The surface that the starting binder covered was a mostly helical face of the target, where aromatic and aliphatic side chains lay among charged ones, together with a neighbouring patch of loops. The target was a CopZ zinc binding domain-containing protein from Planctomycetota, possibly just one domain of it.

Target sequence: MNKAFIKEIDATSDTRCPRCGSLGTPVFRQTLEAHLVPDGAAIFSDTALFCEYPPCEVAYFDHLQRIAEVSLLKHPVYPKSLDAPICGCFGYTIDQIELDVEEGTNRRVKEMWQRGNSPEACCSLNSPNGQSCLPAIQRYFLKLREQRGLDG

Starting binder sequence: NNMKMTTEVYIDKDGTIIIDITLTTSDEQVLDVGFDLLEPLYKISKKYRVKILLRLVNEKSGMELEFPFDPAVYDLYDKNQ

Predicted complex (target, then binder):
Amino acid sequence: MNKAFIKEIDATSDTRCPRCGSLGTPVFRQTLEAHLVPDGAAIFSDTALFCEYPPCEVAYFDHLQRIAEVSLLKHPVYPKSLDAPICGCFGYTIDQIELDVEEGTNRRVKEMWQRGNSPEACCSLNSPNGQSCLPAIQRYFLKLREQRGLDG
Amino acid sequence: NNMKMTTEVYIDKDGTIIIDITLTTSDEQVLDVGFDLLEPLYKISKKYRVKILLRLVNEKSGMELEFPFDPAVYDLYDKNQ
């Protein structure tokens, strides 16, 4: 009797990207229609998952393992393209986060936080994963500060 | 100098460490407190593989901030971040 704590415990293969195995972030139809060309959006019925793994060419997939690759996106999206805005609502870029870290400040990231929590934010349309961009900004800021702190 | 601050720390049913900080001060100071806590909490969350949710509320303005720390996504985003 084998007690397997193998990677299959509550996560199912239908919530993981069929190409890279990364856990997807569920999105609704409006997110798909905002980011995929019509032929790409038509692959899915009503829901799909965004593949968060940056090197993976899959953008969206569903629980039936249908996929839309990044070539079917209307525009490049973060994190699949690092040149794309990390915050689609307000056009913030990773370069602005890098400037804060280089300068030893957080004023740009604070502004991103204030606007990301404002009524002007529309994450279901502007974020490729249908979620607030603030966690992605937080992760990038902290990772970059960690890398710079190892040198100091 | 002496901003009013209350803090509550508990663990929810999912094992997430919840840190609720209530302040009565300027929004700028609330952001400063939140940002000063990001790096220590990130290191704890990463080292011990625990979820942390930091929440701040400014009673003066009603501003609310939320900073999630989820170790399940750290390895996924290492190349982005």

This 81-residue minibinder met the target through its first helix, its fourth strand and the loop that followed. Every structure was computed, and calculation rather than measurement decided whether a substitution strengthened, weakened or maintained binding. All substitutions were made in the binder, each on the running best.

## Variant 1: Leu38→Glu

In the binder's first helix, Leu38 rested against the target's Leu142. Replacing it with glutamate was predicted to be damaging, and the variant was dropped. No reliable binding arrangement emerged, perhaps because a carboxylate is costly to bury against a hydrocarbon side chain.

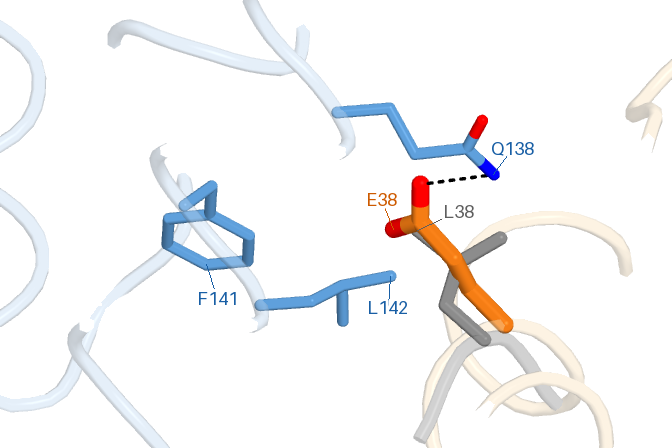
Leu38→Glu near target Gln138, Phe141 and Leu142, with the old side chain gray, the new one orange and target residues blue. The close-ups each come from a single predicted structure, whose polar contacts are dashed; the text goes by what most predictions agree on, which may be fewer bonds.

## Variant 2: Ile18→Val and Tyr42→Glu

Ile18, in the second strand, had no lasting target contact, while helical Tyr42 lay against target Leu142 and Glu146 and hydrogen-bonded to the latter. The calculation favored the pair, which became the running best.

Val18 stayed out of contact. Glu42 still touched Leu142 but brought a like charge near Glu146, and binder Glu28 gained a salt bridge to target Lys110. That bridge may have helped, but neither substitution could be credited alone.

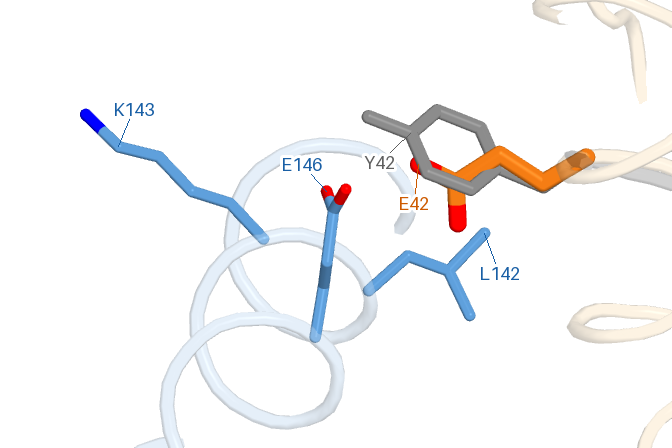
Tyr42→Glu beside target Leu142, Lys143 and Glu146.

## Variant 3: Glu64→Leu and Asn80→Ala

Glu64, in the fourth strand, grazed target Asn117, and loop residue Asn80 sat against target Pro54 and Pro55. The pair was predicted to be tolerated, without displacing the running best. Leu64 remained marginal, Ala80 kept only Pro55, and binder Glu66 gained a backbone hydrogen bond with target Trp113. Both positions seemed peripheral.

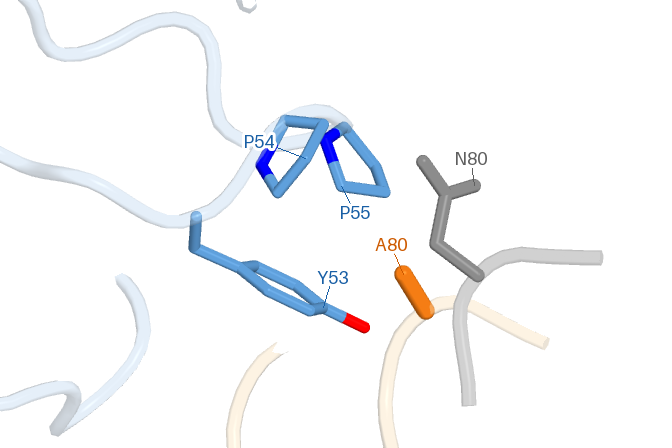
Asn80→Ala beside target Tyr53, Pro54 and Pro55.

## Variant 4: Lys46→Tyr

Lys46, on the first helix, formed a salt bridge with target Glu146. With tyrosine there, the modelled interaction got much weaker, so lysine stayed. Tyr46 found no steady partner, and binder Phe35 lost touch with target Asn106. The missing positive charge probably mattered, especially with the binder's own Glu42 also near Glu146.

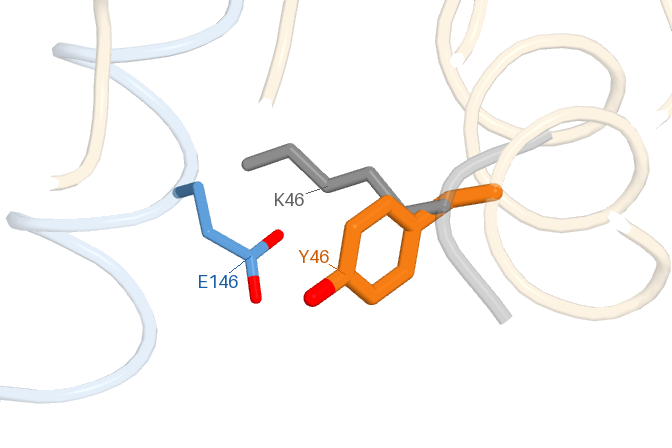
Lys46→Tyr with target Glu146.

## Variant 5: Phe35→Asn

Helical Phe35 nestled among target Asn106, Val109, Lys110, Trp113 and Phe141. Asparagine was strongly disfavored by the calculation and was discarded. The binder could no longer be placed with confidence, plausibly because a small polar amide could not cover this largely nonpolar patch.

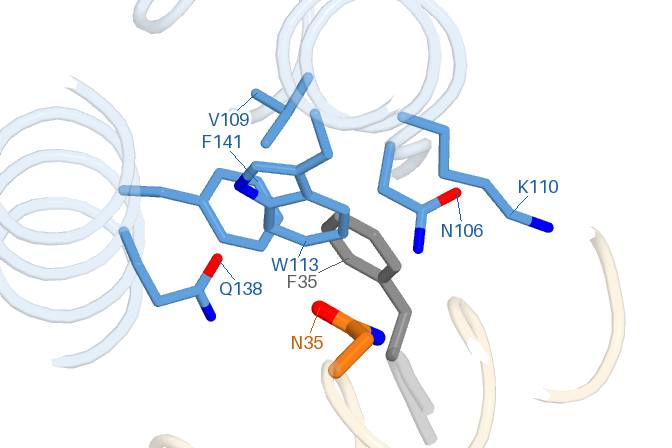
Phe35→Asn among target Asn106, Val109, Lys110, Trp113, Gln138 and Phe141.

## Variant 6: Glu39→Gln

One turn along, Glu39 leaned on target Arg145 and formed a salt bridge with it. Glutamine was predicted to destabilize the complex and was not kept. It only brushed Leu142 and Arg145, although binder Leu38 picked up target Gln138. Since the two side chains are similar in size, the lost charge was the likely cause.

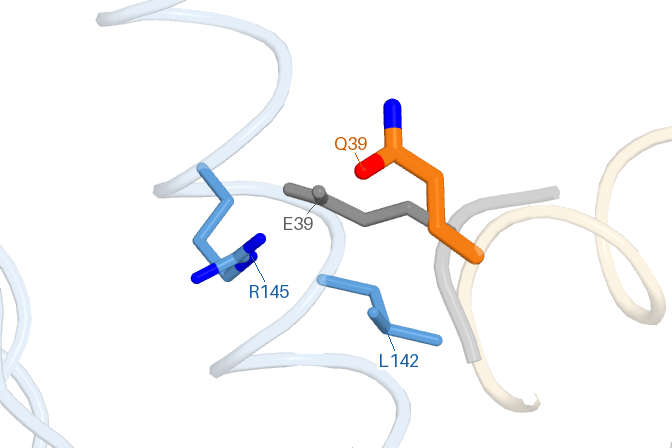
Glu39→Gln beside target Leu142 and Arg145.

## Variant 7: Leu76→Lys

In the loop after the fourth strand, Leu76 lay against target Tyr53. The modelled interaction got weaker with lysine, and the running best stood. The binder shifted, with Lys76 hydrogen-bonding to target Thr25 and touching Glu52. These contacts apparently did not make up for the nonpolar packing on Tyr53.

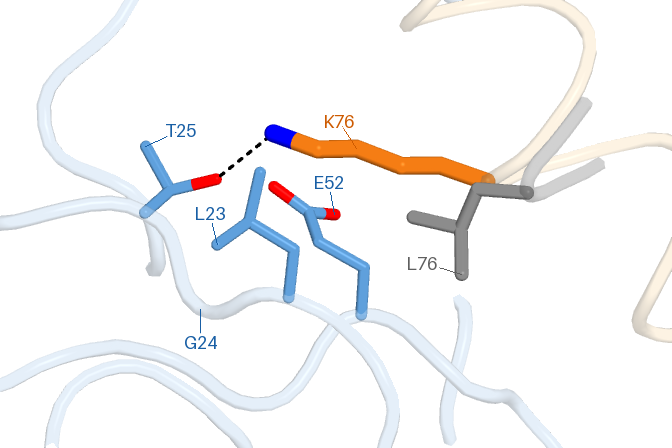
Leu76→Lys near target Leu23, Gly24, Thr25 and Glu52, with the old binder laid onto the new pose.

## Variant 8: Val73→Pro

Val73, in the same loop, rested on target Arg139. Proline was predicted to be advantageous, giving a new running best.

Pro73 kept that contact, but the binder repositioned, and its Tyr74 settled against target Glu52, Tyr53 and Pro54. Binder Glu42 escaped the nearby charge of Glu146, while Glu28 lost its bridge to Lys110 and Phe35 lost Phe141. Proline restricts the backbone and may have held the loop in a shape that presented Tyr74.

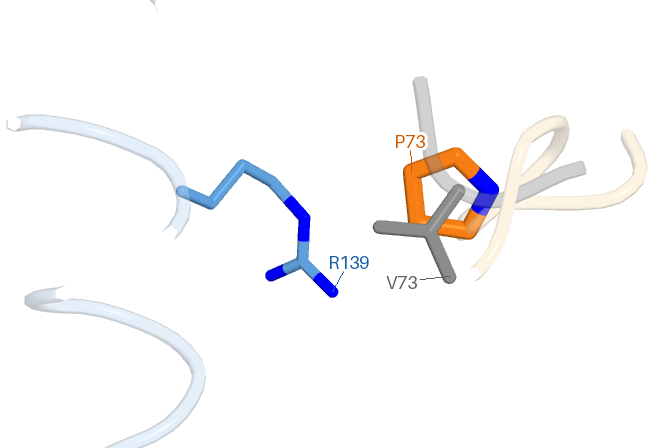
Val73→Pro against target Arg139.

## Variant 9: Leu76→Ile

Leu76 now touched both Ser22 and Tyr53 of the target. Isoleucine left predicted binding essentially unchanged and was not adopted. It kept both contacts, and binder Asp14 was no longer near the like charge of target Glu8. Set beside the lysine result, this suggested that nonpolar character mattered more than exact shape.

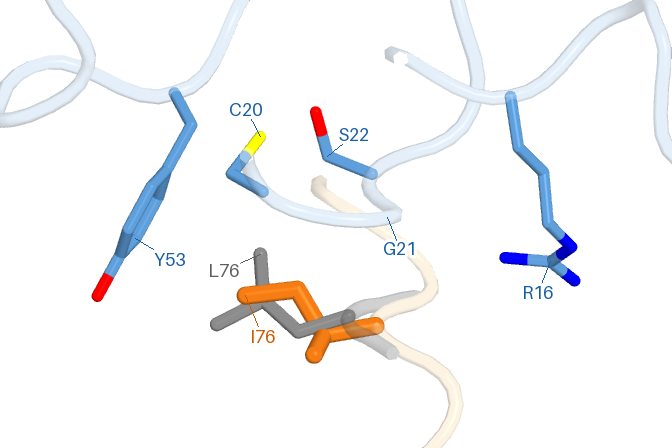
Leu76→Ile near target Arg16, Cys20, Ser22 and Tyr53.

## Variant 10: Phe35→Leu and Glu42→Asp

On the helix, Phe35 contacted target Val109, Lys110 and Trp113, and Glu42 contacted Leu142. The calculation was indifferent to this pair, so the running best remained.

Leu35 kept only Lys110, while Asp42 kept Leu142 but sat near the like charge of Glu146. Binder Glu28 regained its bridge to Lys110, and Leu38 reached Gln138. Those gains may have offset the losses, and leucine, unlike asparagine, preserved a nonpolar side chain at position 35.

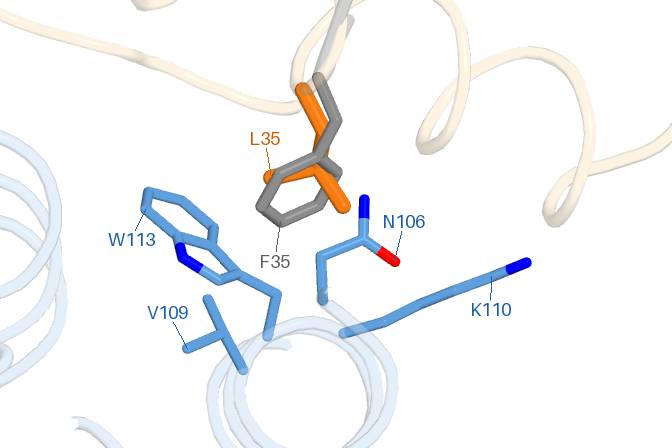
Phe35→Leu among target Asn106, Val109, Lys110 and Trp113.

## Variant 11: Lys79→Arg

Loop residue Lys79 had no regular partner on the target. Arginine was predicted to be tolerated but was not carried forward. It found no partner either, which fitted the neutral result, although the binder shifted and its Asp14 again drew away from target Glu8.

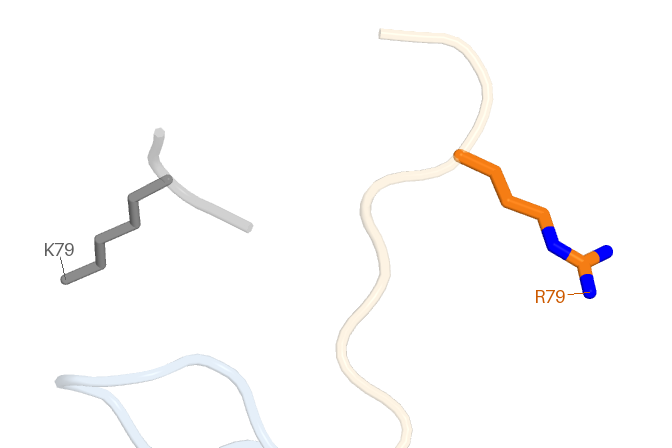
Lys79→Arg, with the old binder laid onto the new pose and no target residue close enough to draw.

## Variant 12: Glu39→Asp

Glu39 was packed and salt-bridged against target Arg145, but also lay near the like charge of target Asp151. Aspartate was predicted to stabilize the complex, and this variant became the running best.

Asp39 preserved the bridge and rested against Asp151. Binder Lys43 now touched Asp151 and hydrogen-bonded to its backbone, and Phe35 recovered Phe141. The shorter side chain probably kept the charge that glutamine had lacked while letting Asp151 settle beside Lys43.

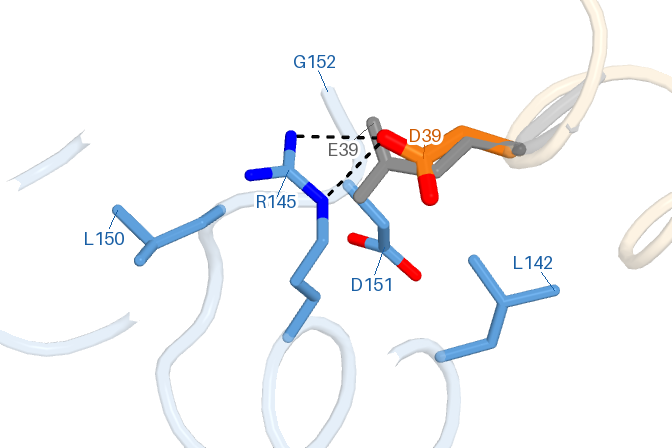
Glu39→Asp near target Leu142, Arg145, Leu150, Asp151 and Gly152.

## Variant 13: Lys43→Leu

Helical Lys43 held target Asp151 through packing, a salt bridge and the backbone hydrogen bond. Leucine was predicted to be severely damaging and was set aside. It made no steady contact, and new packing by binder Leu31, Leu38 and Leu65 did not compensate. Leucine offers neither a charge nor a side-chain hydrogen-bond donor, which likely explained the loss.

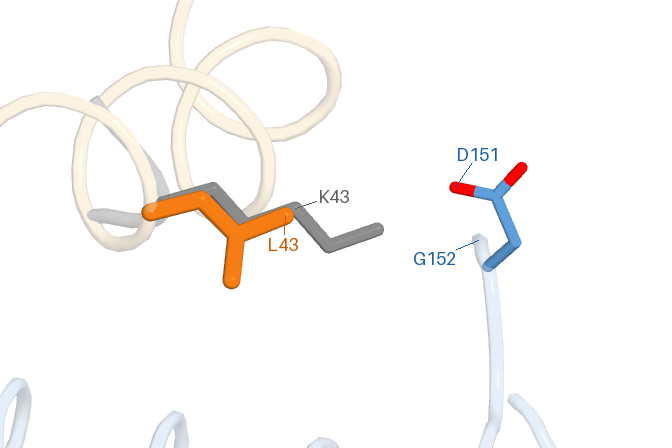
Lys43→Leu beside target Asp151 and Gly152.

## Variant 14: Ile17→Leu

Ile17, in the second strand, had no consistent contact with the target. With leucine the modelled interaction held steady, and the running best was retained. Leu17 also stayed clear, though binder Asp75 gained a contact with target Leu23. So conservative an exchange away from the interface presumably disturbed little.

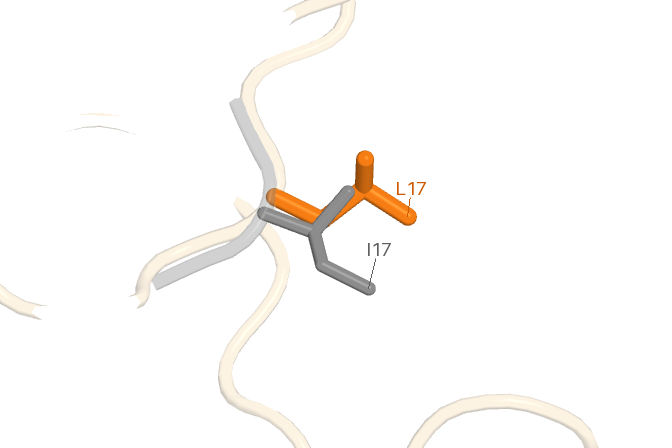
Ile17→Leu, with no target residue close enough to draw.

## Variant 15: Glu66→Leu

Glu66, in the fourth strand, only skimmed target Trp113. Leucine was neither favored nor disfavored by the calculation and was not taken up. Leu66 reached target Lys3, and binder Leu53 met target Ile6, but these contacts apparently brought no net benefit.

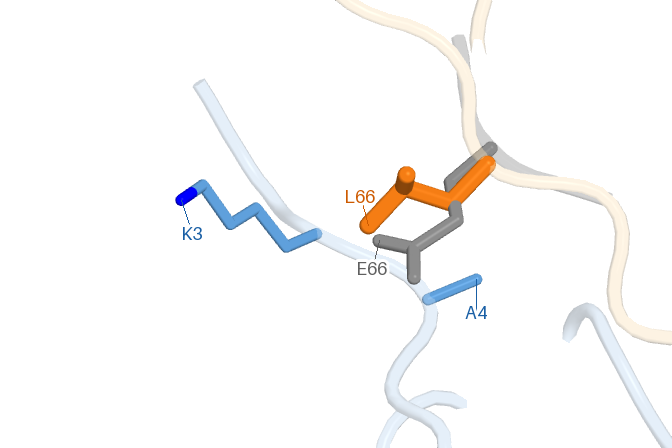
Glu66→Leu near target Lys3 and Ala4.

## Variant 16: Phe67→Glu

The next residue, Phe67, packed against target Trp113 and Gln138. Glutamate was predicted to destabilize the complex greatly, so phenylalanine stayed. No dependable bound structure resulted. As at position 38, a charge probably suited a nonpolar contact poorly.

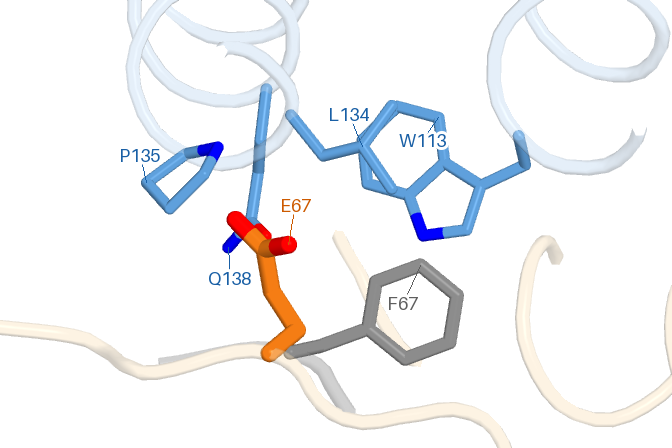
Phe67→Glu near target Trp113, Leu134, Pro135 and Gln138, with the variant laid onto the earlier pose.

## Variant 17: Tyr74→His

Loop residue Tyr74 lay across target Glu52, Tyr53 and Pro54. The calculation strongly disfavored histidine, leaving the running best in place. His74 made no lasting contact and the binder moved: Lys43 lost its packing and hydrogen bond with target Asp151, and Leu76 left target Ser22. The smaller, more polar ring seemed unable to anchor the loop.

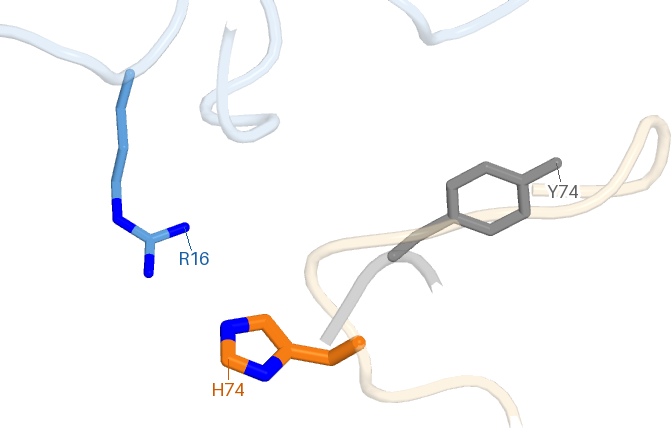
Tyr74→His near target Arg16, with the old binder laid onto the new pose.

## What the target asked of a binder

The best design overall was variant 12, carrying Ile18→Val, Glu39→Asp, Tyr42→Glu and Val73→Pro. Its interface was modelled with confidence, and it was predicted to bind far better than the start.

Final binder sequence: NNMKMTTEVYIDKDGTIVIDITLTTSDEQVLDVGFDLLDPLEKISKKYRVKILLRLVNEKSGMELEFPFDPAPYDLYDKNQ

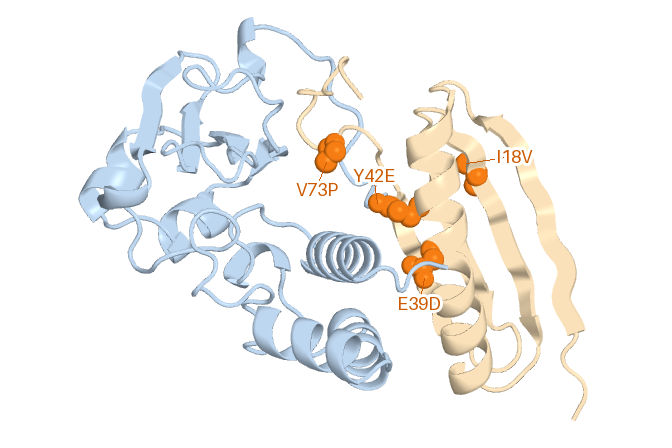
The final complex, with the target pale blue, the binder pale orange and side chains differing from the start as orange spheres.

The predictions favored a nonpolar centre: binder Phe35 and Phe67 against target Trp113, and Leu38 against Leu142. Leucine at 35 was tolerated, though tested only alongside another substitution. Beside this centre they favored matched charges, with an acid at binder position 39, preferably aspartate, for target Arg145, Lys43 for Asp151, and Lys46 for Glu146. In the binder's loop they favored Pro73 on target Arg139, Tyr74 across Glu52, Tyr53 and Pro54, and leucine or isoleucine at 76.

The calculations argued against asparagine at binder position 35, glutamate at 38 or 67, histidine at 74, lysine at 76, and removing the charge at 39, 43 or 46. Substitutions tried at the fringe or away from the interface generally left predicted binding where it was.